# Edits to a nanobody against a Brevundimonas regulator

The target was a helix-turn-helix transcriptional regulator from Brevundimonas.

Target sequence: MSIVAFPEADPEAVRVGERLRLWRERRNVSLEDLARGARIAVARLRRVEAGRERLAPPEVEALGRRLGVPAWALGAPPPAT

Starting nanobody, numbered sequentially along the chain: QVQLVESGGGMVQPGGSLRLSCAASGFTSSDSFSSWVRRAPGKGPEWVSYIVDDEDFTDYADSVKGRFTISRDNAKNTLYLQMNSLKPEDTALYYCARYKGNEDGDGELIWGQGTQVTVSS

Folding the sequences together gives this model.
């Protein structure tokens, strides 16, 4: 008999998604245009914004460049240097 | 060329308050982020708070929200951090930092030298 583990909510992913939506809206950029500019699949970015998937560090940097914000505005730690 | 100089750090008991200042000199652009970042002993940098120059928008790390207040005096080109209800875990070297995006996609990140805050009973 196997036990099925249900996925738990990922609070960090939810927080990052909320921060992403905040800055996308303040910059008046559609999710589709943002995904295209950052070279991220639209369906994936939609899941990220909904808090259902995490961003890889290069994706956070690409989104930050497109939105004109530092990576830590999207929840990443500041760069070491 | 912008130079950043922090001041106002010191030793304080838990529950105490400090106000940090960051004086900037040199030309500054209107679309930059002004921020406080801290580095606890033996740890990597952690952002604390930022304020957007043109948008009167502020944000805080969850660990300091409700206790710290970032503010800015544009006439004096000075950034402030009011720190209340200080805890031992707030002990760190506090830096001000300025981030400015550029057209090449690389942001310019400028740091001050840091000011030490020590919270100990």
């Amino acid at each position: 008999m196997s036990i099925v583990a249900f996925p738990e909510a990922d609070p960090e992913a939810v927080r990052v998604g909320e921060r992403l939506r905040l800055w996308r809206e303040r910059r008046n950029v559609s999710l589709e245009d943002l995904a295209r500019g950052a070279r991220i699949a639209v369906a994936r970015l939609r899941r990220v914004e909904a808090g259902r998937e995490r961003l890889a560090p290069p994706e956070v940097e690409a989104l930050g460049r497109r939105l004109g914000v530092p990576a830590w505005a999207l929840g990443a730690p500041p760069p070491a240097t | 060329q912008v130079q950043l100089v922090e001041s106002g750090g010191g030793m304080v008991q838990p529950g105490g308050s400090l106000r940090l200042s960051c004086a900037a000199s040199g030309f500054t652009s209107s679309d930059s982020f002004s921020s406080w970042v801290r580095r606890a002993p033996g740890k990597g940098p952690e952002w604390v708070s930022y304020i957007v120059d043109d948008e009167d928008f502020t944000d805080y790390a969850d660990s300091v929200k409700g206790r710290f207040t970032i503010s800015r005096d544009n006439a004096k080109n000075t950034l402030y951090l009011q720190m209340n209800s200080l805890k031992p875990e707030d002990t760190a070297l506090y830096y001000c930092a300025r981030y400015k995006g550029n057209e090449d996609g690389d942001g310019e990140l400028i740091w001050g030298q840091g000011t030490q805050v020590t919270v100990s009973s």

All structures and outcomes below were computed rather than measured, and real binding may differ.

Mutant 1. Leu109Tyr changed a binder CDR3 residue that lay against target Trp72 and Pro79. Predicted binding improved, and the mutant became the baseline. Tyr109 kept target Trp72 and traded Pro79 for Pro70, while binder Trp111 also reached Trp72. An aromatic ring probably suited this proline and tryptophan surface better than leucine.

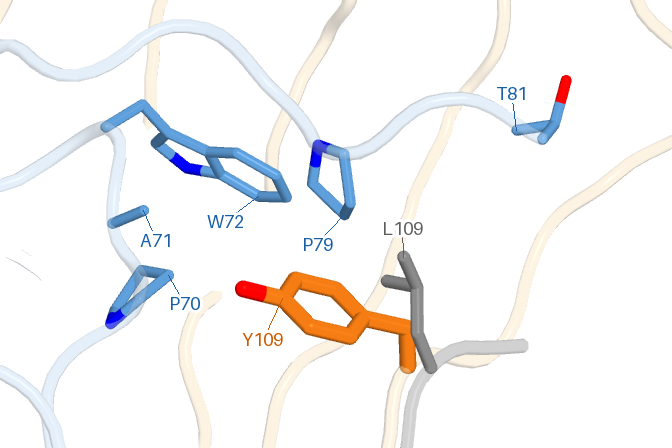
Leu109Tyr with target Pro70, Trp72 and Pro79, showing the old side chain in gray, the new in orange and target residues in blue. Throughout, dashed lines are the polar contacts of just the one model drawn; the description keeps to bonds found in a majority of the models.

Mutant 2. Ser34Met, Val52Ala, Asp53Glu and Phe57Tyr were combined. In CDR2, Val52 had touched target Trp23, and Phe57 had covered target Leu22, Trp23 and Arg26; the other two had no lasting contacts. The mutant outperformed the baseline in silico and replaced it. Ala52 and Tyr57 kept those partners, Met34 found none, and Glu53 formed a salt bridge with target Arg27. Glutamate's longer reach may have helped, but no edit was isolated.

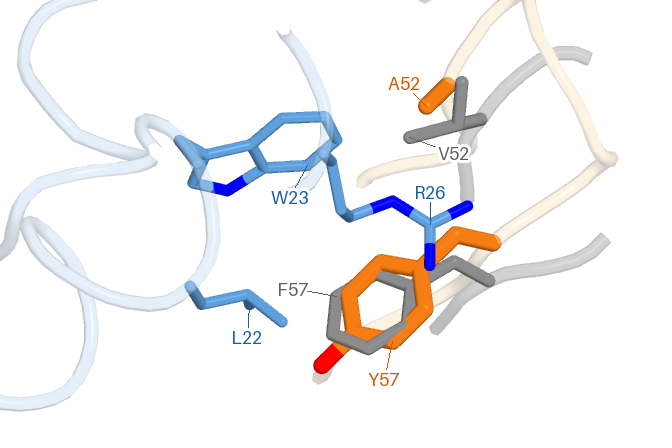
Phe57Tyr and Val52Ala with target Leu22, Trp23 and Arg26.

Mutant 3. The edits were Ser32Tyr, Glu53Asp, Gly105Glu and Tyr109Thr. Ser32 had no steady partner, Glu53 paired with target Arg27, and Gly105 grazed target Arg65 and Arg66. Tyr109 lay against target Pro70 and Trp72 and hydrogen-bonded to the Ala71 backbone. The set was predicted to be strongly deleterious and was dropped. Asp53 kept the salt bridge, but the other new residues made no steady contact, and binder Ser35 lost its hydrogen bond to target Trp72. Removing the Tyr109 ring was a plausible cause.

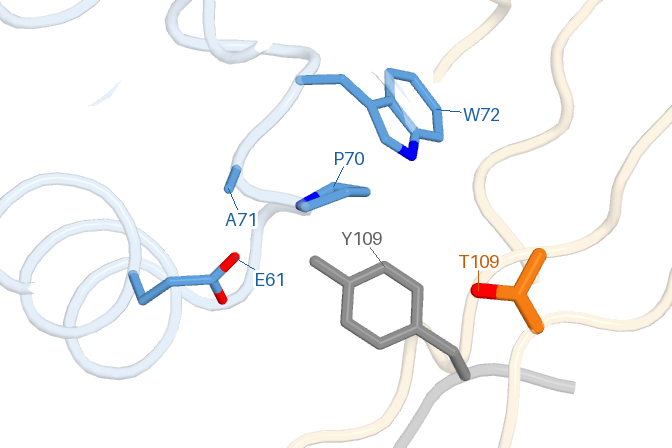
Tyr109Thr with target Glu61, Pro70, Ala71 and Trp72.

Mutant 4. Ser35Asn, Tyr50Phe, Tyr99Leu and Gly107Trp came together. Ser35 and Tyr50 had hydrogen-bonded to target Trp72 and Trp23 respectively, Tyr99 had covered target Gly68 through Pro70, and Gly107 had brushed target Arg65. The mutant was far inferior by the score and was discarded. It could not be placed reliably on the target, so contacts could not explain the result.

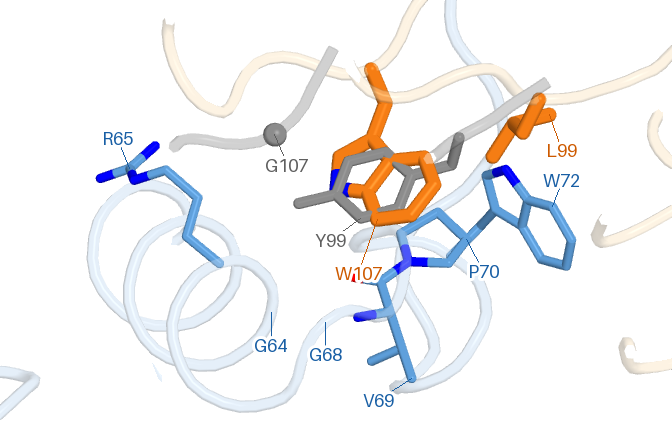
Tyr99Leu and Gly107Trp with target Arg65, Gly68, Val69 and Pro70.

Mutant 5. This mutant carried Tyr50Phe, Glu53Gly, Asp54Tyr and Tyr109Arg. Tyr50 had contacted target Trp23 and Ala73, both acids had paired with target Arg27, and Tyr109 had engaged target Pro70 through Trp72. Predicted binding was greatly reduced, and the baseline stood. No dependable binding geometry emerged. Removing two acids and adding an arginine may have suited this arginine-rich site poorly.

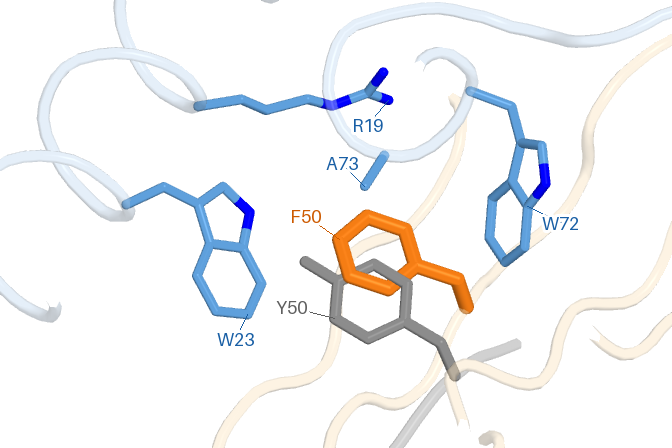
Tyr50Phe with target Arg19, Trp23, Trp72 and Ala73.

Mutant 6. Gly101Ala added a methyl group to a CDR3 residue with no steady partner. It was predicted to be neutral and was not kept. Ala101 only skimmed target Arg65 and Gly68, probably too lightly to matter.

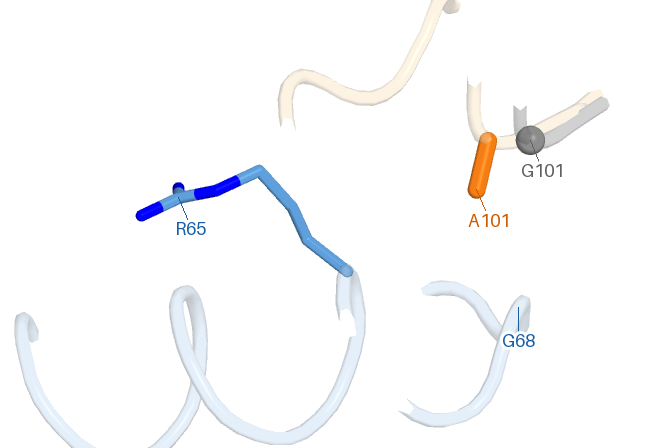
Gly101Ala with target Arg65 and Gly68.

Mutant 7. Phe33Trp, Tyr50Arg, Ala52Ser and Tyr57His changed four residues that all touched target Trp23. The mutant underperformed badly in silico and was dropped. Its placement was uncertain, but surrounding that tryptophan with more polar side chains may have spoiled a hydrophobic patch.

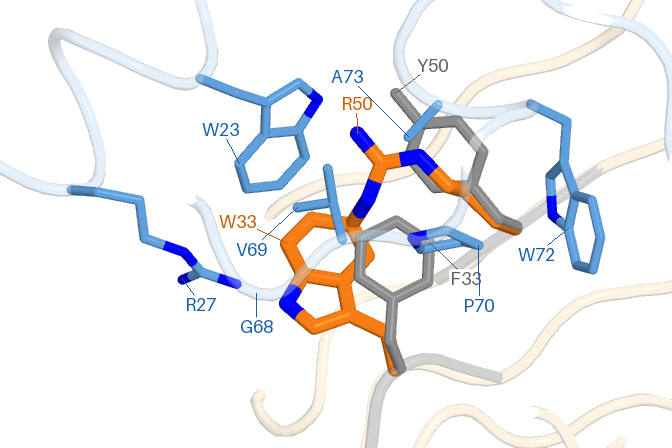
Tyr50Arg and Phe33Trp, overlaid on the baseline pose, with target Trp23, Val69, Pro70 and Ala73.

Mutant 8. Ser29Ile, at a position without steady contact, accompanied Glu53Asp, Gly105Glu and Tyr109Thr. On the target, Glu53 had paired with Arg27, Gly105 had grazed Arg65 and Arg66, and Tyr109 had engaged Pro70 through Trp72. The edits were expected to hurt greatly and were not kept. Asp53 retained its salt bridge, Ile29 and Glu105 found no steady partner, and Thr109 scarcely reached target Trp72. The resemblance to mutant 3 implicated the shared edits, most plausibly Tyr109Thr.

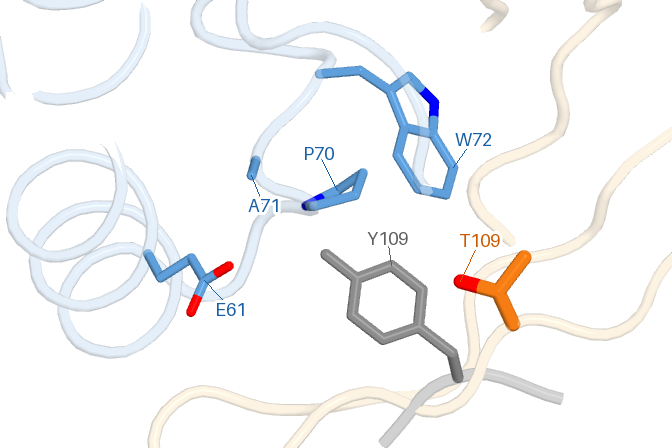
Tyr109Thr with target Glu61, Pro70, Ala71 and Trp72.

Mutant 9. Asp106Pro replaced a CDR3 acid that lightly touched target Arg65. Predicted binding was reduced, and the baseline stood. Pro106 touched the same arginine just as lightly, so the contacts did not explain the loss.

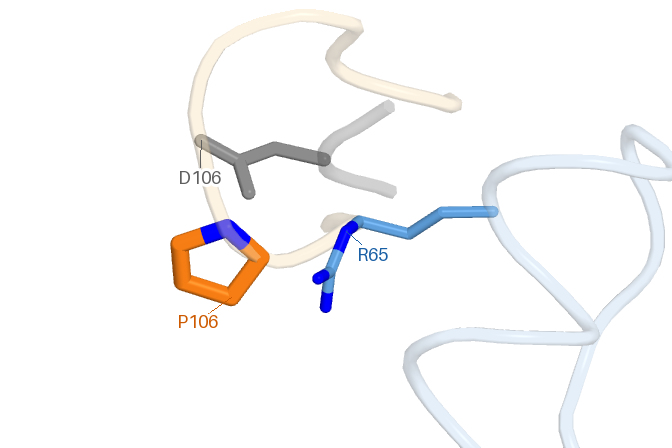
Asp106Pro with target Arg65, the old binder overlaid on the new pose.

Mutant 10. Tyr57Thr replaced the ring lying across target Leu22, Trp23 and Arg26. The edit was predicted to be strongly deleterious and was dropped. Thr57 reached only Trp23, and binder Val37 lost target Trp72. Threonine was probably too small to span this stretch of helix.

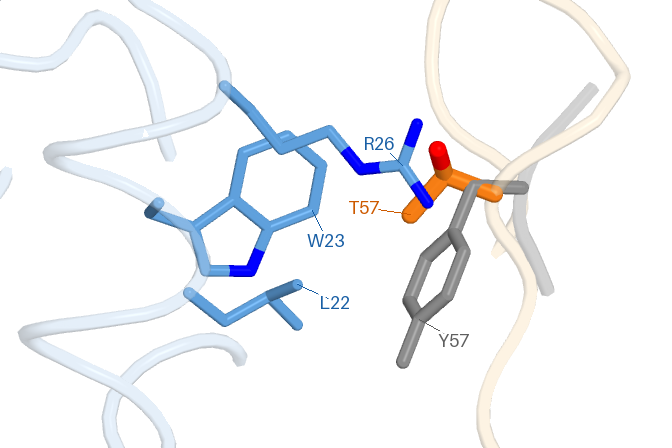
Tyr57Thr with target Leu22, Trp23 and Arg26.

Mutant 11. Ser35His changed the CDR1 serine that touched and hydrogen-bonded to target Trp72. The mutant was far inferior by the score and was discarded. No reliable complex was predicted. An imidazole ring may not have fitted where the small hydroxyl met the tryptophan.

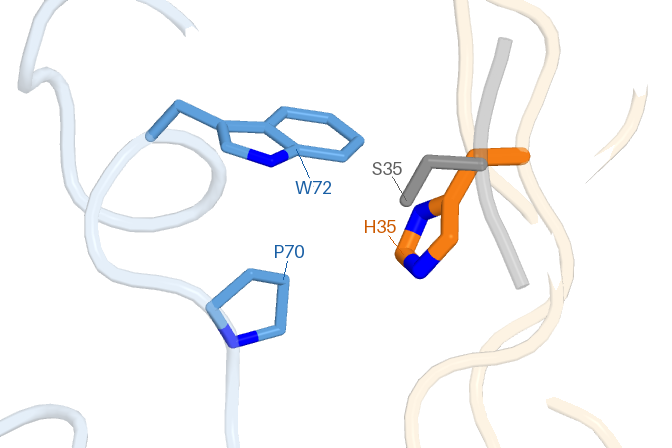
Ser35His with target Pro70 and Trp72.

Mutant 12. Tyr99Ile replaced the CDR3 ring resting on target Gly68, Val69 and Pro70. Predicted binding was sharply reduced, so Tyr99 stayed. Ile99 kept only Pro70, binder Tyr50 lost its hydrogen bond to target Trp23, and binder Ala97 lost target Trp72. A broad, flat ring probably covered this loop better than a branched aliphatic side chain.

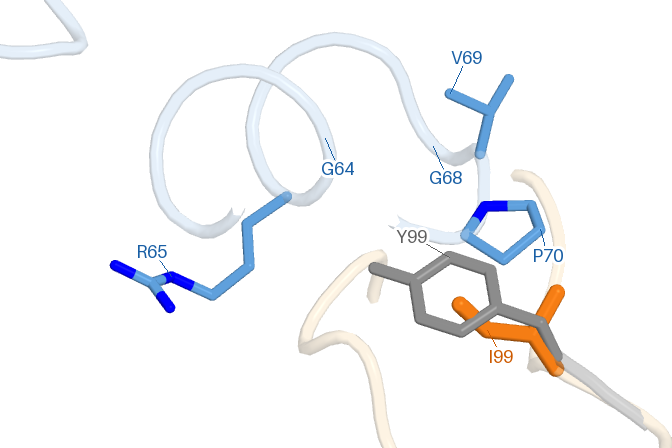
Tyr99Ile with target Gly64, Arg65, Gly68, Val69 and Pro70.

Mutant 13. Glu53Trp replaced an acid paired with target Arg27. It underperformed in silico and was dropped. Trp53 had no steady partner, while binder Phe33 lost target Ala73 and binder Val37 lost target Trp72. The added bulk apparently did not compensate for the missing salt bridge.

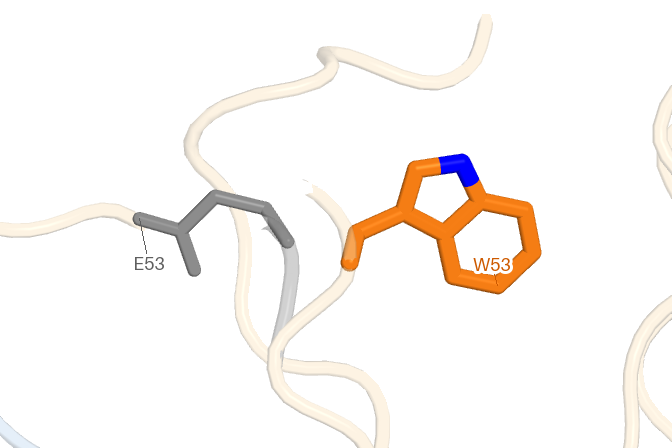
Glu53Trp, the old binder overlaid on the new pose, with no target residue drawn.

Mutant 14. Tyr109Trp enlarged the ring that touched target Pro70 and Trp72 and bonded to the Ala71 backbone. It was expected to hurt greatly, and the baseline stood. Trp109 kept both packing partners but not the hydrogen bond. Binder Ser35 also lost its bond to target Trp72, although binder Arg39 and Trp111 reached target Thr81. Tyrosine's size and hydroxyl seemed to matter beyond aromaticity alone.

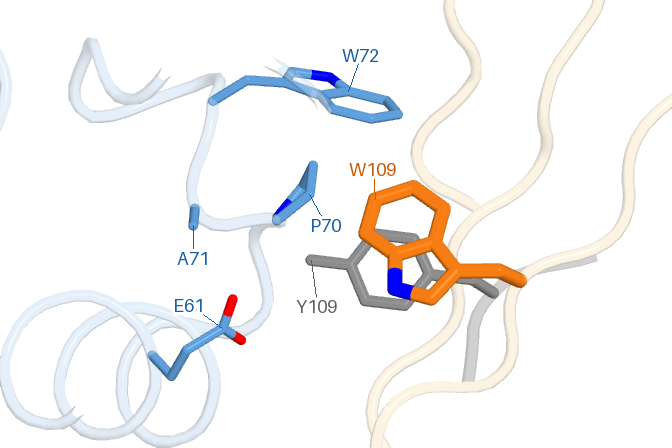
Tyr109Trp with target Glu61, Pro70, Ala71 and Trp72.

Mutant 15. Phe33Val, Asp56Gly, Gly105Glu and Asp106Pro were combined. Phe33 had touched target Trp23, Val69, Pro70 and Ala73, Asp56 had no steady partner, and Gly105 and Asp106 had both grazed target Arg65. The mutant was superior by the score and became the baseline. Val33 kept target Trp23 and Pro70, while the other new residues made only glancing contacts. Binder Tyr99 and Asn102 gained hydrogen bonds to the target Arg65 backbone, although binder Tyr50 lost its bond to target Trp23. A smaller residue at 33 may have let CDR3 settle against the target helix. Asp106Pro, unfavorable alone, was carried forward with the rest.

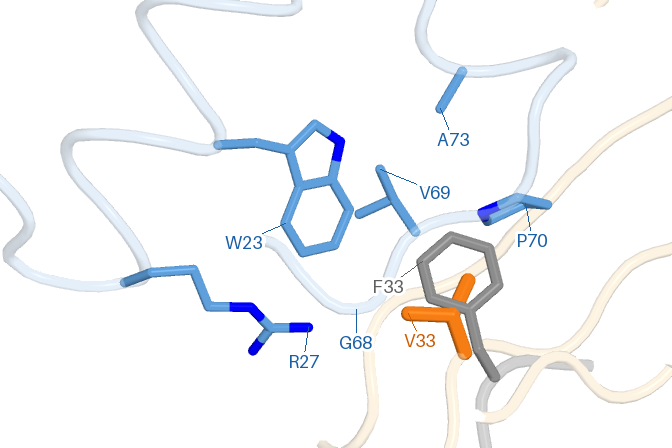
Phe33Val with target Trp23, Val69, Pro70 and Ala73.

Mutant 16. The edits were Glu53Trp, Gly56Glu, Asn102Trp and Glu103Tyr. Glu53 had paired with target Arg27, Gly56 had brushed target Arg26, and Asn102 and Glu103 had bonded through their backbones to target Arg65. Predicted binding was greatly reduced, and the set was dropped. The complex was too uncertain to assign contacts. Glu53Trp had already been unfavorable alone, and two bulky rings may also have disturbed CDR3.

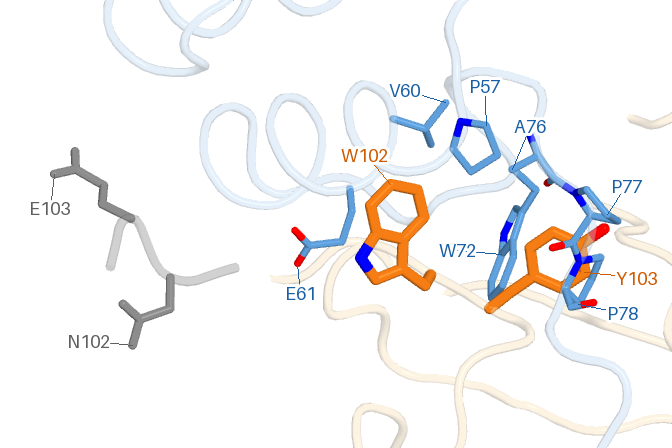
Asn102Trp and Glu103Tyr, overlaid on the baseline pose, with target Pro57, Val60, Glu61 and Trp72.

Mutant 17. Glu53Asp, Asn102Ser, Pro106Asp and Tyr109Leu came together. On the target, Glu53 had paired with Arg27, Asn102 had bonded to Arg65, Pro106 had skimmed Glu61 and Arg65, and Tyr109 had engaged Pro70 through Trp72. The mutant underperformed heavily in silico and was discarded. It had no trustworthy placement. Undoing the edit from mutant 1 probably contributed, though its share was unknown.

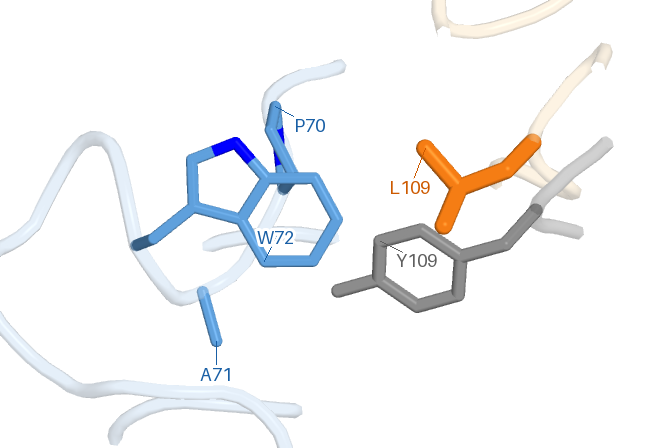
Tyr109Leu with target Pro70, Ala71 and Trp72.

Mutant 18. Val33Phe returned the starting residue to a position where valine touched target Trp23 and Pro70. It was predicted to be deleterious, so Val33 stayed. Phe33 regained target Val69, and binder Tyr50 again bonded to target Trp23, but binder Tyr99 and Asn102 lost their bonds to the target Arg65 backbone. This isolated a benefit of valine in this background and suggested that those CDR3 bonds outweighed the contacts regained.

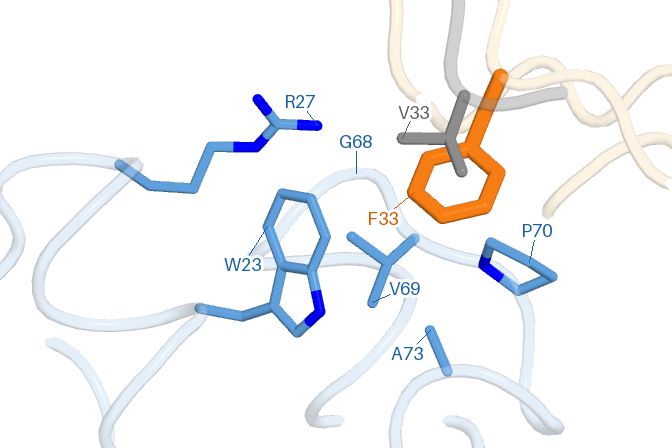
Val33Phe with target Trp23, Val69, Pro70 and Ala73.

Mutant 19. This mutant carried Gly56Lys, Asp59Ser, Gly101Pro and Pro106Tyr. Asp59 had formed a salt bridge with target Arg19, while the others had only light contacts among target Arg26, Glu61, Arg65 and Gly68. It was far inferior by the score and was dropped. Its contacts could not be predicted reliably. Losing an acid and adding a lysine near target arginines may have contributed, as may a stiffer CDR3.

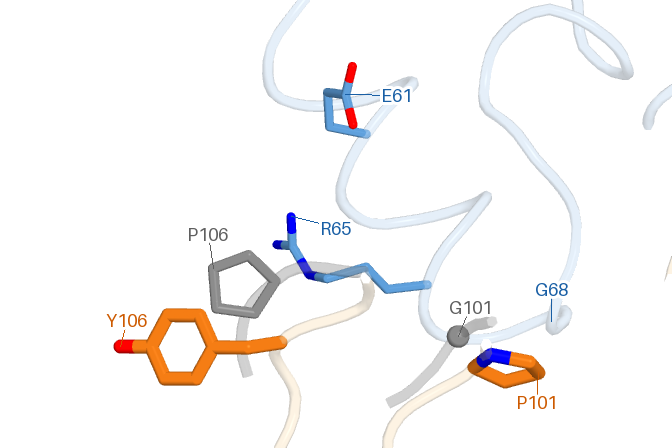
Gly101Pro and Pro106Tyr with target Glu61, Arg65 and Gly68.

The best design was mutant 15, with predicted binding greatly improved over the start. It carried Phe33Val, Ser34Met, Val52Ala, Asp53Glu, Asp56Gly, Phe57Tyr, Gly105Glu, Asp106Pro and Leu109Tyr, and its interface was predicted with confidence.

Final sequence: QVQLVESGGGMVQPGGSLRLSCAASGFTSSDSVMSWVRRAPGKGPEWVSYIAEDEGYTDYADSVKGRFTISRDNAKNTLYLQMNSLKPEDTALYYCARYKGNEDEPGEYIWGQGTQVTVSS

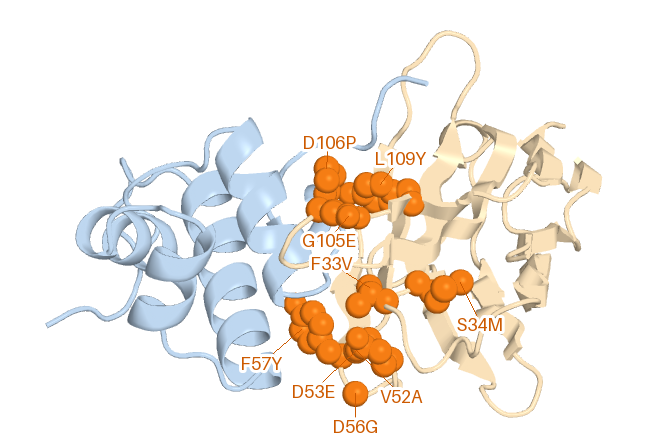
The final complex, with the target in pale blue, the binder in pale orange and side chains that differ from the start as orange spheres.

The predictions favored a binder that enclosed two target tryptophans and the loop around Pro70. Target Trp72 was met by binder Ser35, Tyr50 and Tyr109, together with framework Val37, Trp47 and Trp111. Target Trp23 was met by binder Val33, Tyr50 and Tyr57. Single edits supported tyrosine at binder positions 57, 99 and 109, a small serine at 35, and valine over phenylalanine at 33, which apparently let CDR3 bond to the target Arg65 backbone.

Around this core, the favored design set acids against arginines: binder Glu53, Asp54 and Asp59 paired with target Arg27, Arg26 and Arg19, though only Glu53 was tested alone. The predictions argued against replacing the rings at 57 and 99 with smaller side chains, adding bulk at 33 or 35, or exchanging Tyr109 even for tryptophan. Less directly, they also disfavored adding positive charge to the binding face.